The target is a pyrin domain-containing protein from Cichlidae: LTIQSDREKLLGMLDDLRQNELENFKWFLGSSDAVMGLPCIPKSRLEKVTKCDLVDLMLQTYTEKSVEVTKNIFKKINRNDLESLLLLKYW

Our starting minibinder is: PSPRERRMFRRGVRERRRIAAGFFPKASPRNRRRLRRLLRRMRTADPAEAARLKEQIVPVVEAIIAAN

Backbone model:
């Protein structure tokens, strides 16, 4: 249930991104600093994927760390407001 | 509930209030008043009331985010 809840959280947060922010989010998934030393997802794997596919790939790659990685990337794209909303919804 | 459980609950409430209060500068006058009222009630809420207040606070914060 925790992974299913994380899937719902991630889908909601990604739906709040504008298109240019979603592209920046994908860019940061290829950055070792942004993913806190966890495996990077190559940009070629992220082309032409739906938001649902992206969430599933993040859960496959990062498992229980997926939400933490997302929070860190939101900081890098200056969406601290979405990080804060996530903390209010799911604490 | 144990004293430890009450302390952890109160800490969680303080943290939520702090996070939500960070939205005050971005809020319209109407949404600022709504948020202030809800956060005041949260200060003294028991767990059941805090859960109800959370359900009211989230949409206000969502509205603030959407307006900016």
């Amino acid at each position: 249930l925790t992974i299913q809840s994380d899937r719902e959280k991630l889908l909601g947060m990604l739906d709040d991104l504008r298109q240019n922010e979603l592209e920046n989010f994908k860019w940061f998934l290829g950055s070792s600093d942004a993913v806190m030393g966890l495996p990077c997802i190559p940009k070629s794997r992220l082309e032409k994927v739906t938001k649902c596919d992206l969430v599933d790939l993040m859960l496959q790659t990062y498992t229980e760390k997926s939400v933490e990685v997302t929070k860190n990337i939101f900081k890098k794209i200056n969406r601290n407001d979405l990080e804060s909303l996530l903390l209010l919804k799911y604490w | 509930p144990s004293p430890r459980e009450r302390r952890m609950f109160r800490r969680g409430v303080r943290e939520r209030r702090r996070i939500a209060a960070g939205f005050f500068p971005k809020a319209s006058p109407r949404n600022r008043r709504r948020l202030r009222r809800l956060l005041r009630r949260m200060r003294t809420a028991d767990p059941a009331e805090a859960a109800r207040l959370k359900e009211q606070i989230v949409p206000v914060v969502e509205a603030i985010i959407a307006a900016n």

The structures are computed rather than measured, so every effect on binding is a prediction.

The first trial is I19L+F23Y+E62L+I65R. Put simply, the binder is predicted to stick far less tightly. In its first helix, I19 lies against target S84, L87 and L88, and F23 against target D81 and S84. In its third, E62 and I65 meet target L85, and E62 forms a salt bridge with target K89. The variant cannot be placed reliably, and we cannot blame any one mutation.

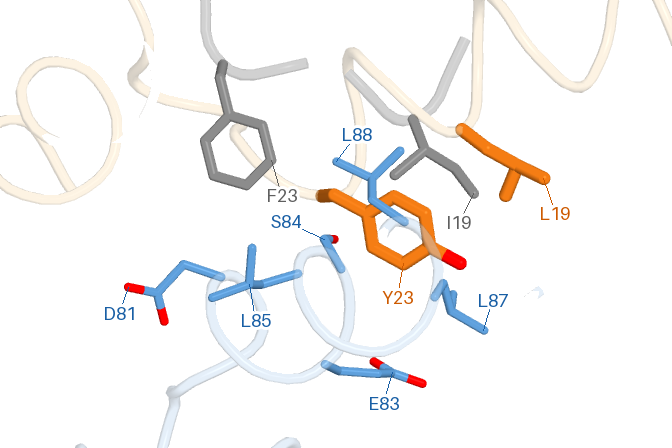
I19L+F23Y overlaid on the parent pose near target D81, S84, L87 and L88, with old side chains gray, new ones orange and target residues blue. These views use one predicted model apiece and draw its polar contacts as dashes; the discussion ignores those that don't recur across predictions.

Next, the I19M variant's predicted interaction loses strength against the parent sequence, our best design so far. Its pose is uncertain, but branched isoleucine may fit against target L87 and L88 better than flexible methionine.

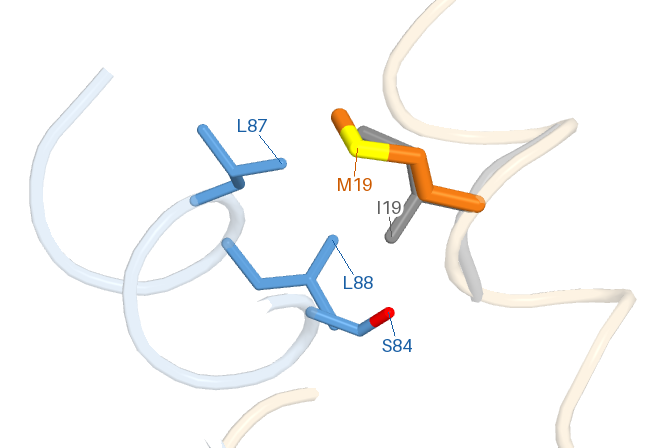
I19M overlaid on the parent pose beside target S84, L87 and L88.

Note that R16F+K54R+V58Y+E62I is expected to weaken the complex. Binder K54, V58 and E62 all lie near target K89, and isoleucine cannot keep the salt bridge. That may contribute, though there is no dependable pose to check.

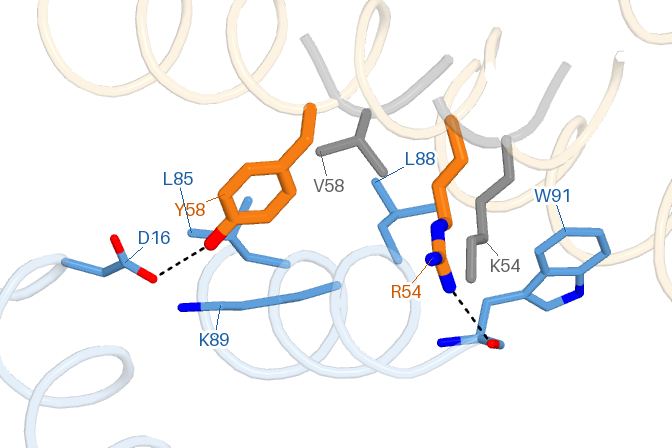
V58Y+K54R with target L85, L88, K89 and W91.

R16Y alone likely gives a far better binder than the parent sequence. In the first helix, arginine and tyrosine both contact target L88 and W91, but an aromatic ring plausibly suits these hydrophobic neighbors better than a charged chain. Elsewhere, binder K54 gains a hydrogen bond to the backbone of target W91, and binder I65 reaches target L82. We carry R16Y forward.

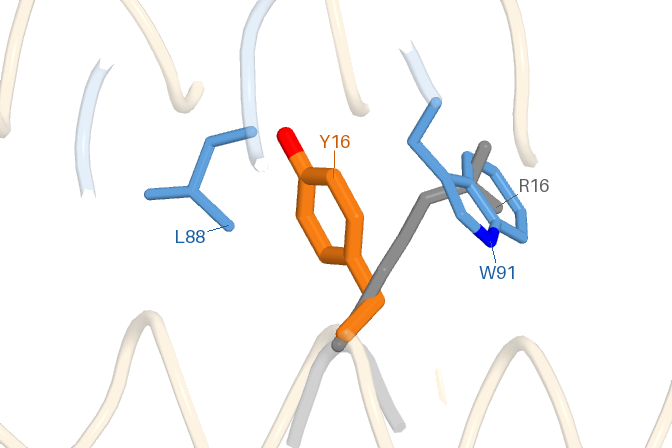
R16Y beside target L88 and W91.

If we now make Y16F+F24I+K26R+V58I, binding is likely to be better. Binder F16 keeps the ring against target L88 and W91, position 24 has no lasting contact, and position 26 still only grazes target D81. In the third helix, I58 adds target L85 to valine's contacts with L88 and K89. Its extra carbon may fill space, but the mutations share the credit. This becomes the parent sequence.

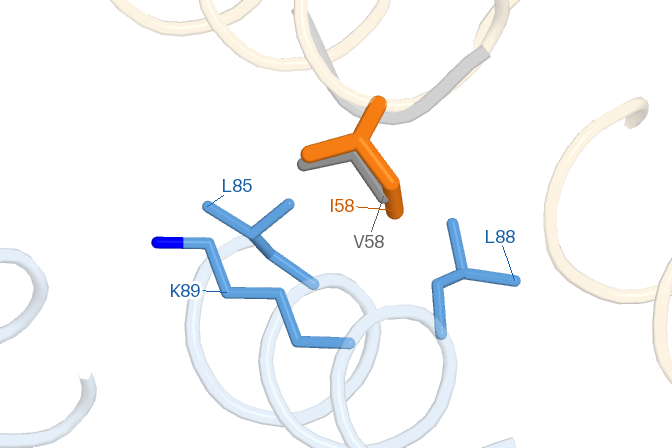
V58I with target L85, L88 and K89.

Put simply, F16N+F23Y+E55Y+E62R is predicted to make the binder stick far less tightly. No trustworthy pose emerges. We can infer two difficulties: the ring facing target L88 and W91 is gone, and a positive charge replaces the acidic partner of target K89.

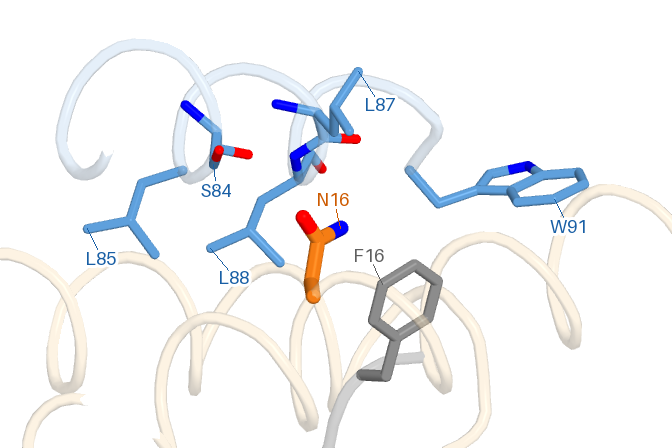
F16N near target L87, L88 and W91.

The E55D variant's modeled interaction keeps about the strength of the parent sequence. Binder E55, in the third helix, rests against target L1, while the shorter aspartate only brushes target L1 and T2. That contact seems to matter little. The parent sequence stays.

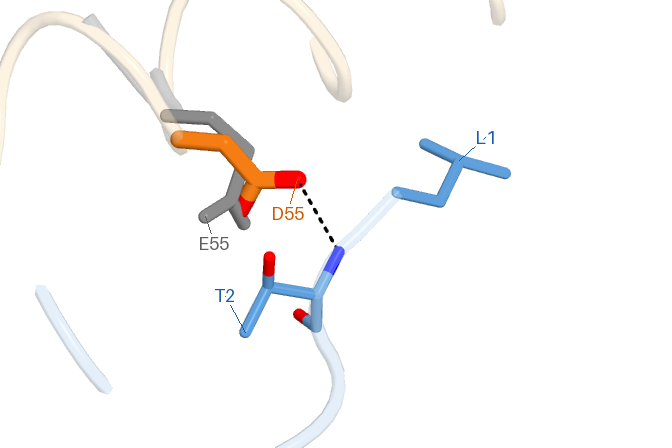
E55D beside target L1 and T2.

G12M+V13W+R26N+E55Q is expected to leave the complex about as stable. Binder M12 and W13 lie against target W91, Q55 still meets target L1, and N26 makes no steady contact. Target W91 also gains binder E15 and I19 but loses M42 and A50, while binder I19 leaves target L87. Gains and losses may cancel, and these mutations are not kept.

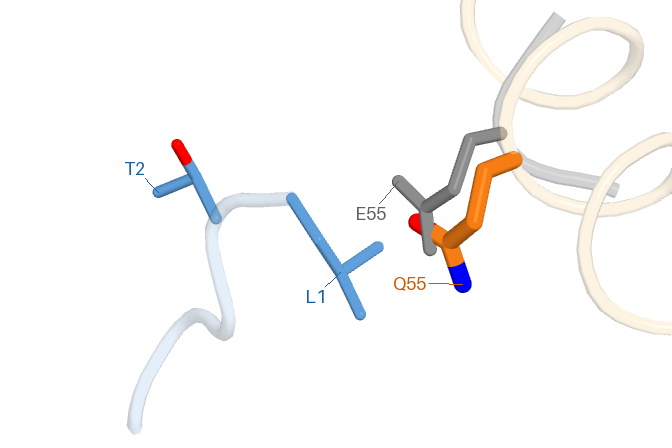
E55Q beside target L1 and T2.

With G12R+F16R+A50V+K54M, we likely have a far poorer binder than the parent sequence. Binder R16 adds a hydrogen bond to the backbone of target L87, and V50 still touches target W91. However, binder positions 12 and 54 lose their hydrogen bonds, M42 leaves target W91, and I58 leaves target L85. The result fits the earlier preference for a ring over arginine at position 16.

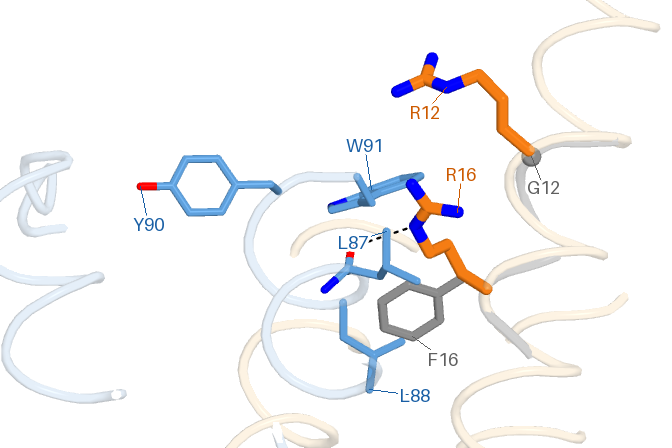
F16R+G12R with target L87, L88, Y90 and W91.

If K54M is made alone, binding is likely to be poorer. From the third helix, lysine donates hydrogen bonds to the backbone of target K89 and W91. Methionine still touches that tryptophan but cannot make those bonds, and the one from binder G12 disappears too. Lysine's amino group probably helps pin down the target's tail.

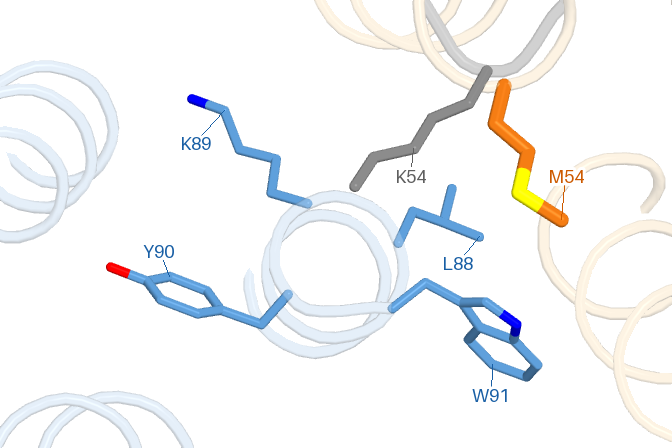
K54M with target L88, K89, Y90 and W91.

Put simply, I65K makes the modeled binder stick far less tightly. Near the end of the third helix, isoleucine covers target D81, L82 and L85. Lysine keeps D81 and L82, but both it and binder I58 lose target L85. Hydrophobic cover seems more valuable here than a positive charge near the aspartate.

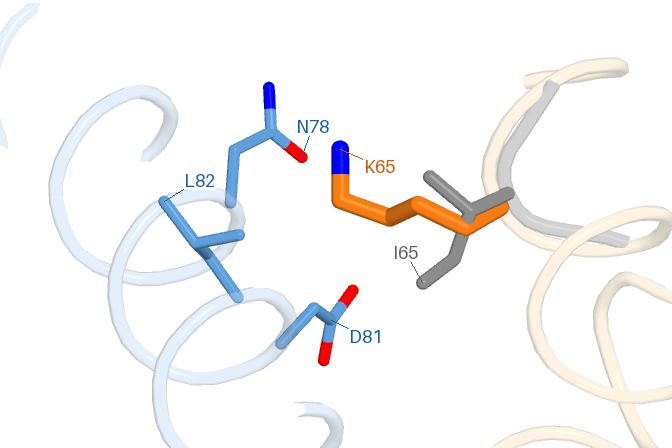
I65K near target N78, D81 and L82, with the parent binder overlaid on the variant's pose.

The M42Y variant's computed interaction loses strength against the parent sequence. Methionine reaches target W91 from the binder's second helix. Tyrosine hardly meets it, and binder V13 and A50 lose it as well. Perhaps the rigid ring disturbs the pocket around the tryptophan.

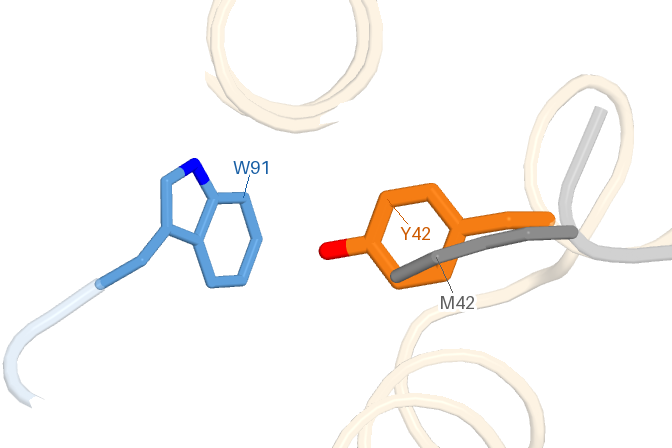
M42Y beside target W91.

Note that A20R is expected to weaken the complex greatly. This small alanine in the first helix sits directly against target L88. The variant has no reliable placement, but a long, charged side chain probably cannot fit there.

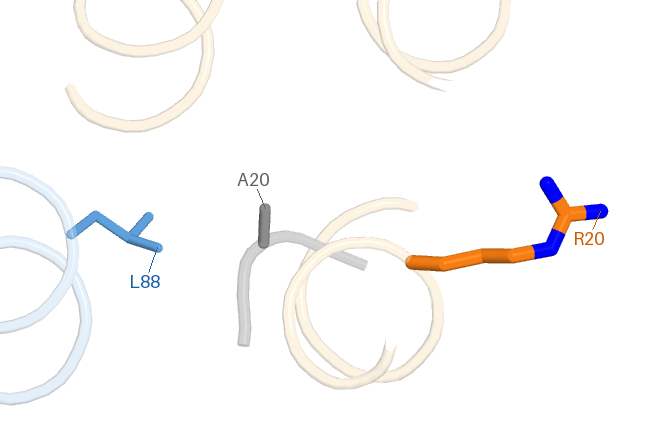
A20R overlaid on the parent pose beside target L88.

A50S in the binder is likely on par with the parent sequence. Both alanine and serine contact target W91 from the third helix, so a small polar group appears tolerable. We keep alanine.

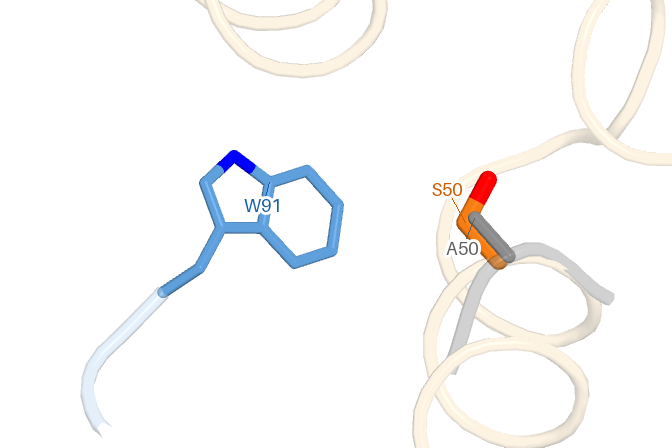
A50S beside target W91.

If we make F16D+E55D+I58W+I65T, binding is likely to be far poorer. The pose is unresolved. E55D alone changes little, so suspicion falls on the others: a charge beside target L88 and W91, and a bulky ring and a smaller, polar side chain beside target L85.

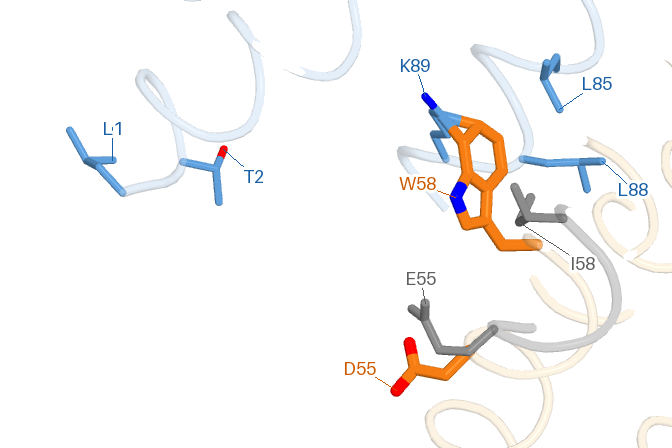
I58W+E55D with target L1, T2, L85, L88 and K89.

Put simply, F16A+I19V+K54Q+I58V is predicted to make the binder hold far less tightly. Binder V19 keeps its partners, and Q54 still bonds to the target backbone, now at L88 and K89. But A16 loses target L88, and V58 loses target L85 and L88. The smaller side chains probably leave those leucines poorly covered.

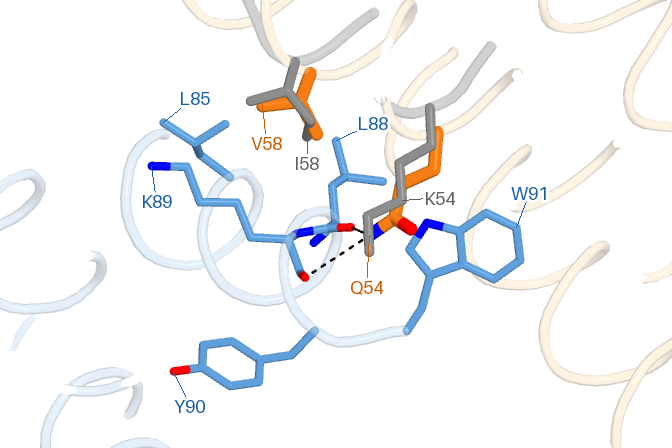
K54Q+I58V with target L85, L88, K89 and W91.

The F16Y+A20S+R26W+N68L variant's predicted interaction loses much strength against the parent sequence. Binder Y16 adds a hydrogen bond to the backbone of target L88, but S20 only skims that leucine, and W26 and L68 offer little contact. Binder G12 loses its bond to target W91, and binder I65 leaves target L82. Since tyrosine does well at position 16 in an earlier trial, A20S is a plausible cause, though it is never tested alone.

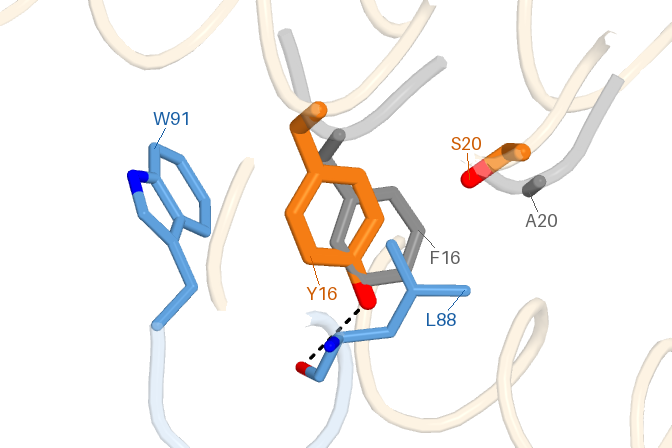
F16Y+A20S beside target L88 and W91.

The best design overall comes from the fifth trial. It carries R16F+F24I+K26R+V58I relative to the start and is predicted to bind far better.

Its sequence is: PSPRERRMFRRGVREFRRIAAGFIPRASPRNRRRLRRLLRRMRTADPAEAARLKEQIIPVVEAIIAAN

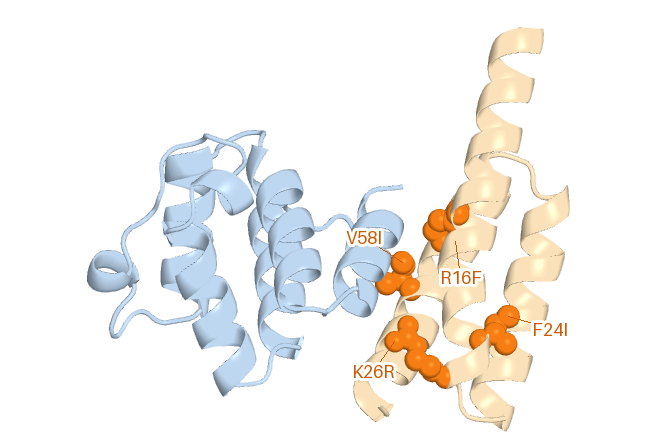
The final complex, with the target pale blue, the binder pale orange and side chains that differ from the start as orange spheres.

So what does this target want? The predictions favor a fitted hydrophobic surface over its helical L85 and L88 and around its terminal W91. On the binder, that means an aromatic ring at 16, isoleucines at 19, 58 and 65, a small alanine at 20 and methionine at 42. They also favor lysine at 54, bonding to the backbone of the target's tail. Binder F23, V61 and the E62 salt bridge to target K89 remain in the interface, though no trial isolates their worth, while positions 50 and 55 tolerate conservative mutations.

The predictions argue against charge at binder positions 16, 20 and 65, against tyrosine at 42, and against shrinking the side chains that cover the target's leucines.